Biochemist: What is the target?

Structural biologist: It is a DUF3297 family protein from an unclassified Lysobacter, possibly a single domain of it. The binder is an antibody Fv, numbered sequentially along each chain.

Biochemist: Here is the target sequence: MTDAMPDRLSNDPRSKFYDEALLDRGIGVRFNGEDRTNIEEYCVSEGWVRVQVGRALDRRGQPMTMKIKGVVEPYLRAPEAE

And the starting antibody: VH: EVQLVQSGAEVKKPGASVKVSCKASGYYFTNYHMYWVRQAPGQGLEWIGEIVTSNGAANFNEKFKSRATLTVDTSTSTAYLELSSLRSEDTAVYYCARSRGPYYWGQGTLVTVSS VL: DIQMTQSPSSLSASVGDRVTITCKASQNIDNALAWFQQKPGKAPKGLIYSASNLHSGVPSRFSGSGSGTDFTLTISSLQPEDFATYYCQQFESAPKTFGQGTKVEIK

This is the structural model for those sequences.
Amino acid sequence: MTDAMPDRLSNDPRSKFYDEALLDRGIGVRFNGEDRTNIEEYCVSEGWVRVQVGRALDRRGQPMTMKIKGVVEPYLRAPEAE
Amino acid sequence: EVQLVQSGAEVKKPGASVKVSCKASGYYFTNYHMYWVRQAPGQGLEWIGEIVTSNGAANFNEKFKSRATLTVDTSTSTAYLELSSLRSEDTAVYYCARSRGPYYWGQGTLVTVSS
Amino acid sequence: DIQMTQSPSSLSASVGDRVTITCKASQNIDNALAWFQQKPGKAPKGLIYSASNLHSGVPSRFSGSGSGTDFTLTISSLQPEDFATYYCQQFESAPKTFGQGTKVEIK
Repeated sequence: MTDAMPDRLSNDPRSKFYDEALLDRGIGVRFNGEDRTNIEEYCVSEGWVRVQVGRALDRRGQPMTMKIKGVVEPYLRAPEAE
Repeated sequence: EVQLVQSGAEVKKPGASVKVSCKASGYYFTNYHMYWVRQAPGQGLEWIGEIVTSNGAANFNEKFKSRATLTVDTSTSTAYLELSSLRSEDTAVYYCARSRGPYYWGQGTLVTVSS
Repeated sequence: DIQMTQSPSSLSASVGDRVTITCKASQNIDNALAWFQQKPGKAPKGLIYSASNLHSGVPSRFSGSGSGTDFTLTISSLQPEDFATYYCQQFESAPKTFGQGTKVEIK
């Protein structure tokens, strides 16, 4: 599972790290051993995630983010049970 | 697999409000945002607004800002558009669409505003 | 607001033709442009995101190009199922406006 995940992945369709097929399958991210929600981008090799800052939006109407350093473990989620 | 199922057609009088629901299934609801778009008969697409499903923050086309409300219920994976002070020119098919990823669209909800 | 202007408003073409539709933004939107296809009586379907990236499952005869203010959707060999109205949409800033649409008719 982790072998299939890219080093860096972004939810921003403008980013070169956007991967539509992976995002369509659904992904999860463990950060420092805990599942984190509200992650907009991660990088395993550099050891960071970008997380939403509350309800703040930028001028594009997208969540404002901040970078947090730590151990990043992305994974593909199992298909949602019916 | 991914489905967006909208509430049924509505007939309203001028001045009333309408609330359209959009139930999502087959994906992790808070991983994506939700667009609302409408299309009047024989016309093009008009963006109403977008809601960040994980935190409820929304932004709007200024044309609708004073009359539109976007909400979500994450426990039921459902997004809502409420449009108040309806006029005849609000007659349209209203769509929800998943954004910030591959687009999936609801089937549309016809709202007819007539006296 | 960023205005999106499509041309032509409509066109007729034959099966096998190369079809080009253009979309012009009133200000720089970098690559923040999507293309959608809508068939009569149906919800729109995403074709292209970020100006040039093909959505999964979309036939390779569709392609997109451009950046900044001038964008193009190309259908390299028109098929009967490509009869539809095509819309561009900018997602650089809210409101995330659509073009007025281009109706493609098969002769």

Where does it sit?

Structural biologist: Across the target's loops around R14 and from G54 to P63, a helix carrying E20, L23 and D24, the strand residues E40 and Q52, and the tail near R77. Every structure and effect here is a prediction, with no binding measurements behind it. Each mutant is compared with the template, the best design so far.

Biochemist: What does light A94I do?

Structural biologist: The alanine, in CDR-L3, only grazes the target's R59. The mutant ranks better and becomes the template. Isoleucine rests against target R60 and G61, probably filling space that a methyl group leaves empty.

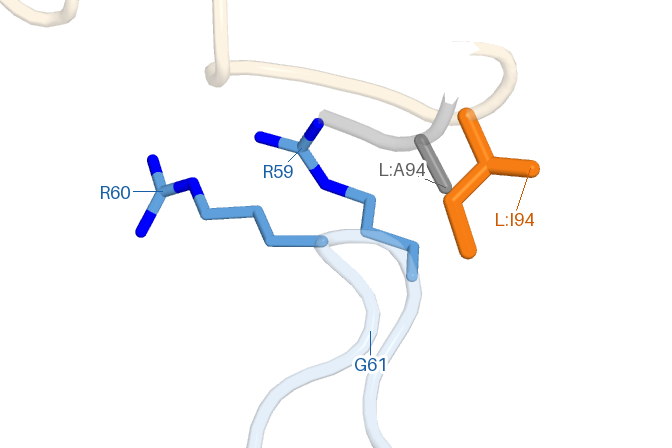
Light A94I beside target R59, R60 and G61, with the old side chain gray, the new one orange and target residues blue. Each close-up shows one of several predicted models, with close polar atoms joined by dashes; the discussion ignores those that don't recur across predictions.

Biochemist: And light F91Y, in the same loop?

Structural biologist: The phenylalanine lies against target R14. Tyrosine is inferior by the score. It only skims target P13, R14 and R60, so the added hydroxyl may unseat the ring. Contacts in CDR-H1 also rearrange.

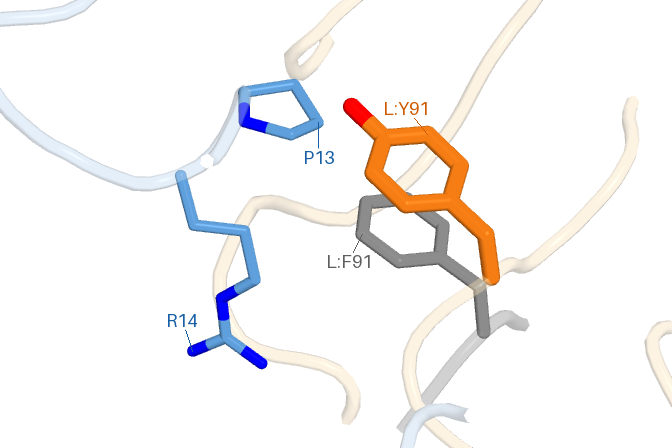
Light F91Y with target P13 and R14.

Biochemist: What about removing a hydroxyl, with heavy Y28F?

Structural biologist: This CDR-H1 tyrosine touches target G26 and R77, hydrogen-bonds to R77 and makes a backbone bond with D24. The mutant ranks worse. The ring keeps its neighbours, but those bonds go, and heavy N31 and Y32 slip off target L23. The hydroxyl may help position the loop.

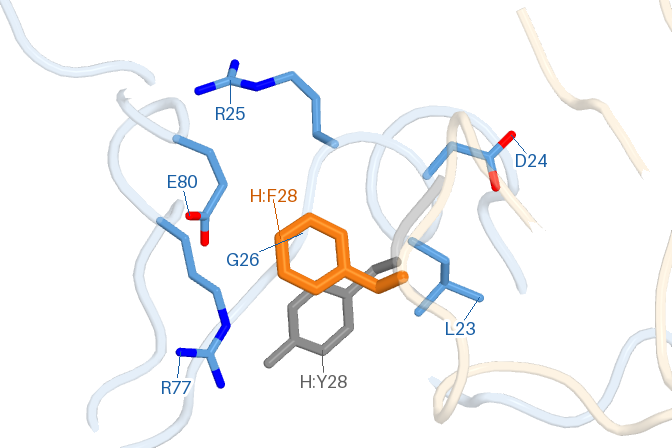
Heavy Y28F near target D24, G26 and R77.

Biochemist: How does heavy R100L fare?

Structural biologist: From CDR-H3, the arginine touches target P13, forms a salt bridge with E40 and hydrogen-bonds to Q62. Leucine ranks far worse. It keeps only the P13 contact, which suggests that this spot needs a long, charged hydrogen-bond donor.

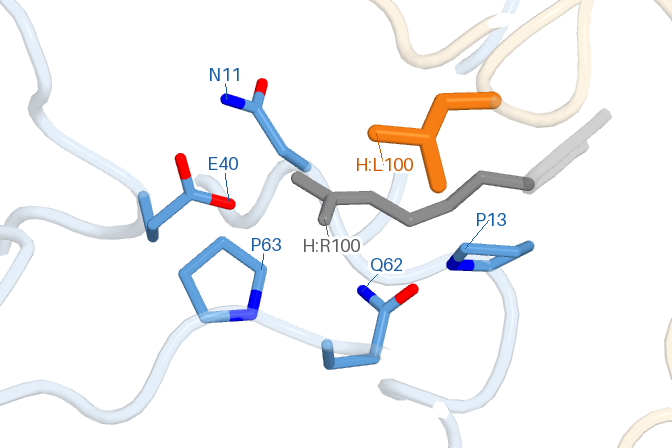
Heavy R100L among target P13, E40 and Q62.

Biochemist: And heavy H33Y?

Structural biologist: The CDR-H1 histidine leans on target P63. By the score, the mutant is inferior. Tyrosine keeps that contact and adds a hydrogen bond to target E40, but neighbouring residues lose contacts with target L23 and D24. The larger ring may displace its own loop.

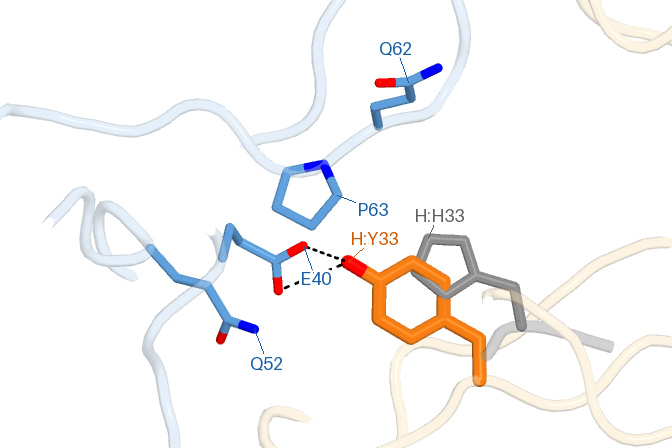
Heavy H33Y with target E40 and P63.

Biochemist: What happens with heavy Y27P/N59Y plus light F91I?

Structural biologist: Heavy Y27 contacts target D24, heavy N59 hydrogen-bonds to the target's G61 backbone, and light F91 lies against R14. The combination ranks far worse. The antibody shifts, the proline and isoleucine hardly reach the target, and the new tyrosine meets target L57 instead of G61. Lost anchoring is plausible, but no single substitution can be blamed.

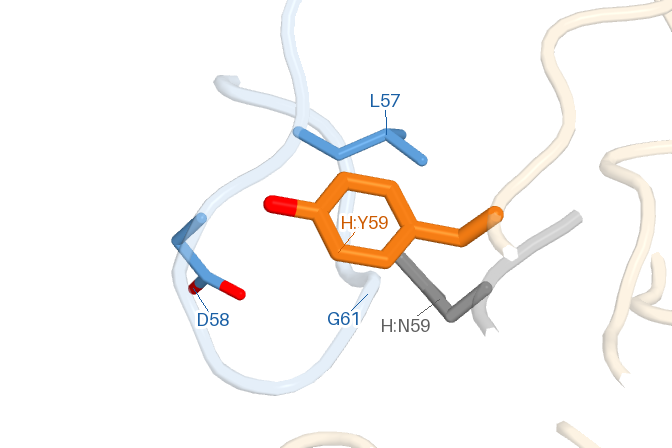
Heavy N59Y near target L57, D58 and G61.

Biochemist: Back at light 94, what does I94M give?

Structural biologist: The isoleucine sits against target R60 and G61. This mutant ranks worse, so isoleucine stays. Methionine touches the same residues, leaving no clear local explanation, although a branched, less flexible side chain may fit more snugly.

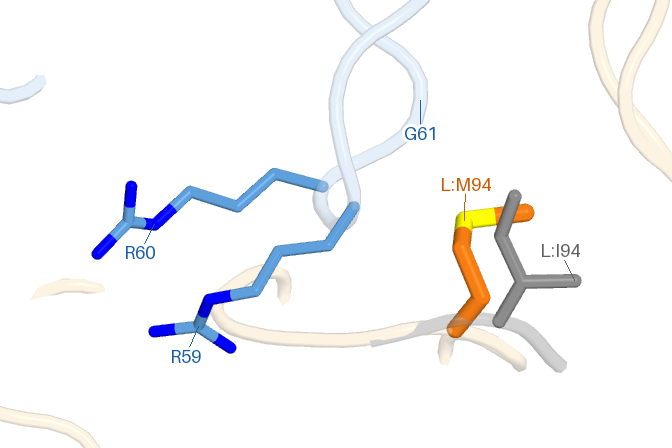
Light I94M beside target R59, R60 and G61.

Biochemist: And heavy S54N with light A32G/K96Y?

Structural biologist: Heavy S54, in CDR-H2, hydrogen-bonds to target Q52. Light A32, in CDR-L1, brushes R14, and light K96, in CDR-L3, bonds to the R60 backbone. The mutant is superior by the score, and all three substitutions enter the template.

The asparagine and glycine behave much like their predecessors. Tyrosine keeps the backbone bond, lies against target R60 and adds a hydrogen bond to Q62. It also removes a positive charge beside an arginine-rich loop. That could help, but its share cannot be separated from the others, and CDR-H1 contacts change too.

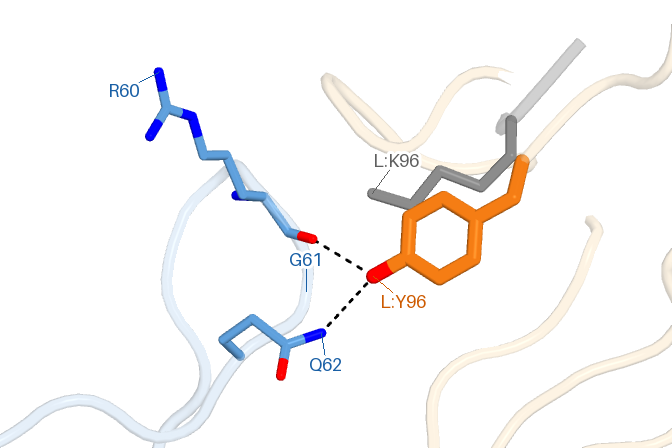
Light K96Y with target R60, G61 and Q62.

Biochemist: What about light N31F?

Structural biologist: This CDR-L1 asparagine hydrogen-bonds to target R14. The ranking is about the same, and the template stands. Phenylalanine finds no lasting contact, while a backbone bond to R14 passes from light I29 to light F91. The arginine seems able to find other partners.

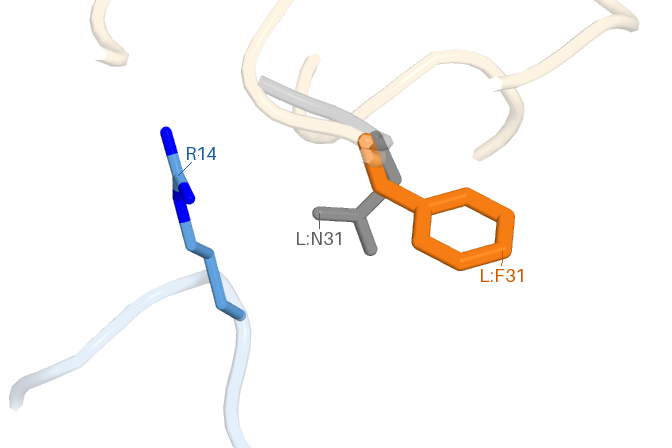
Light N31F near target R14.

Biochemist: And next door, light D30E?

Structural biologist: The aspartate forms a salt bridge with target R60. The mutant comes out roughly level and is not kept. Glutamate reaches both R14 and R60, but an extra bridge between flexible, probably exposed side chains may be worth little.

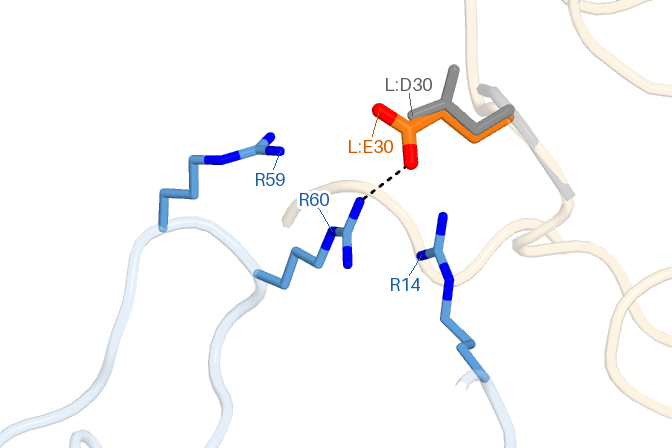
Light D30E with target R14, R59 and R60.

Biochemist: How does heavy Y32R/N55D/P102G do?

Structural biologist: Y32, in CDR-H1, hydrogen-bonds to the target's L23 backbone. N55, in CDR-H2, bonds to target Q52 and the G54 backbone and engages R55. P102, in CDR-H3, rests on target E20 and D24. The mutant is far inferior by the score. The prediction cannot place it reliably, so there are no new contacts to interpret. Disturbing all three heavy loops together may be too much.

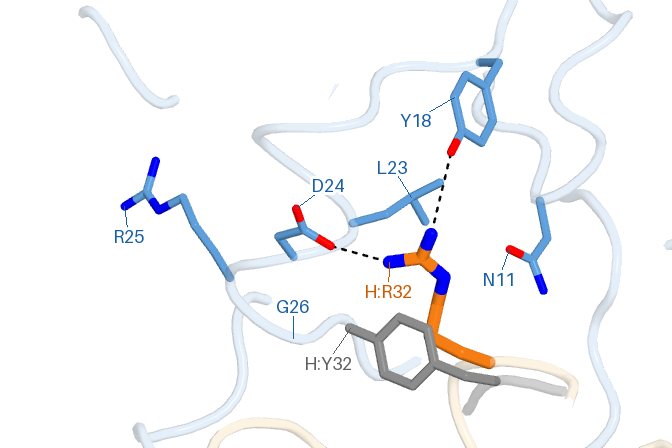
Heavy Y32R with target Y18, L23 and D24.

Biochemist: What if that position changes alone, as heavy Y32F?

Structural biologist: Again the starting point is tyrosine's bond to the target's L23 backbone. This mutant ranks better and takes over as the template. Phenylalanine gives up the bond and nestles against L23. A nonpolar ring probably suits the leucine and avoids the cost of stripping water from a hydroxyl.

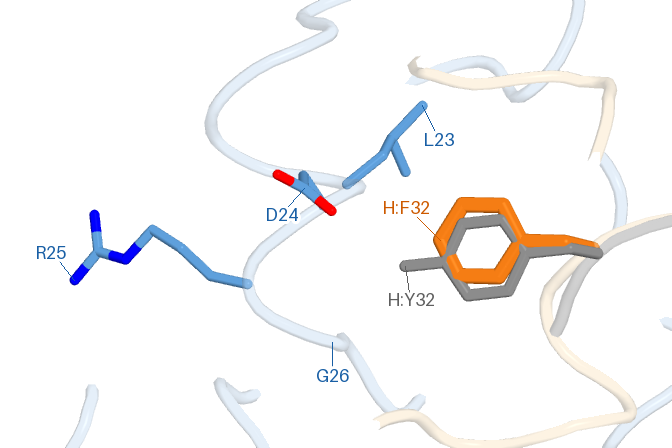
Heavy Y32F beside target L23 and D24.

Biochemist: And light E92Q?

Structural biologist: This CDR-L3 glutamate forms salt bridges with target R14, R59 and R60. The ranking hardly moves, and glutamate stays. Glutamine keeps just a hydrogen bond to R14, so the charge seems less important than it looks, perhaps because light D30 also pairs with R60.

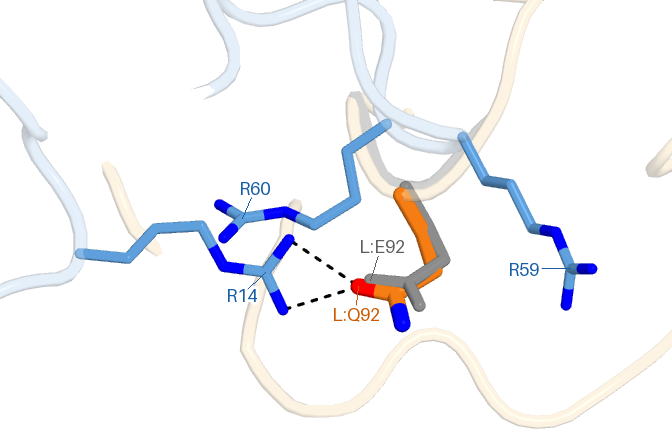
Light E92Q among target R14, R59 and R60.

Biochemist: What does heavy G26S do?

Structural biologist: The CDR-H1 glycine has only a glancing contact with target E80. The two designs are about equal by the score, so the template is unchanged. Serine merely grazes target E82, as might be expected at the rim. Heavy Y104 also loses its bond to target D24, at no evident cost.

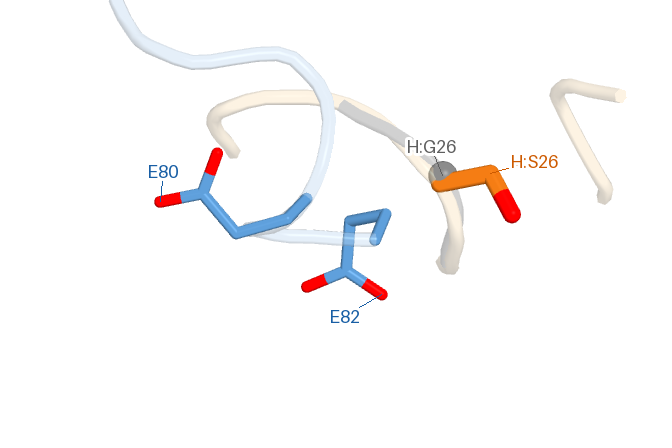
Heavy G26S near target E80 and E82.

Biochemist: And heavy Y104W with light Y49R/I94Y?

Structural biologist: Heavy Y104, in CDR-H3, hydrogen-bonds to target D24. Light Y49, a framework residue, lies against Y18 and E20, and light I94 by now only skims R59 and G61. The mutant ranks far worse.

Tryptophan scarcely reaches D24. Arginine keeps Y18 and bonds to the target's P13 backbone, but leaves E20, as does heavy P102. The new tyrosine meets target G61 while heavy N59 loses it. Crowding there and poorer coverage of the helix are both possible causes, and neither is isolated.

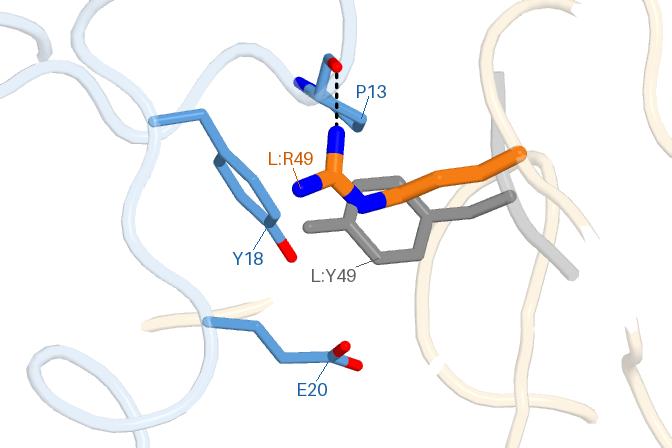
Light Y49R with target P13, Y18 and E20.

Biochemist: Which design is best overall?

Structural biologist: The one carrying heavy Y32F/S54N and light A32G/A94I/K96Y. It ranks far better than the start, and its interface is predicted with confidence.

Its sequence is: VH: EVQLVQSGAEVKKPGASVKVSCKASGYYFTNFHMYWVRQAPGQGLEWIGEIVTNNGAANFNEKFKSRATLTVDTSTSTAYLELSSLRSEDTAVYYCARSRGPYYWGQGTLVTVSS VL: DIQMTQSPSSLSASVGDRVTITCKASQNIDNGLAWFQQKPGKAPKGLIYSASNLHSGVPSRFSGSGSGTDFTLTISSLQPEDFATYYCQQFESIPYTFGQGTKVEIK

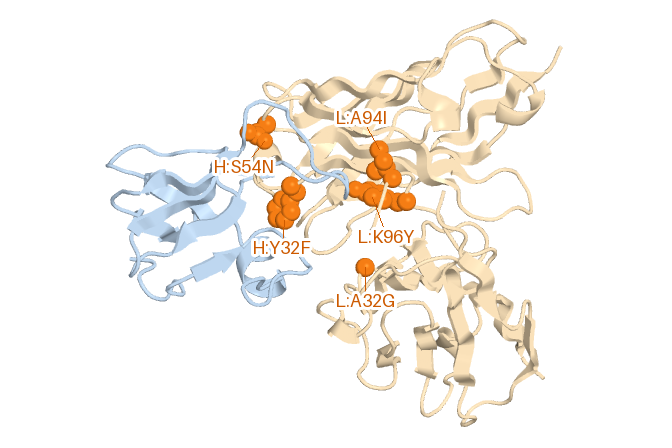
The whole final complex, with the target pale blue, the binder pale orange and side chains that differ from the start as orange spheres.

Biochemist: So what does this target want from a binder?

Structural biologist: The predictions favor arginine at heavy 100, reaching target E40 and Q62, a plain aromatic ring at heavy 32 against L23, and tyrosine at heavy 28 near R77. They prefer histidine to tyrosine at heavy 33, phenylalanine to tyrosine at light 91, and isoleucine to alanine or methionine at light 94. Tyrosine at light 96 fits the target's R60 and Q62, though it is supported only in combination.

The modelled interface also uses heavy N55 along the target's R55 loop, and heavy R98, heavy P102 and light Y49 on the helix, none of them varied alone. Light 30, 31 and 92 and heavy 26 tolerate the substitutions tried, without gain. The things to avoid are losing the charged reach of heavy 100, changing several anchoring residues at once, and assuming that an extra hydrogen bond or salt bridge must improve predicted binding.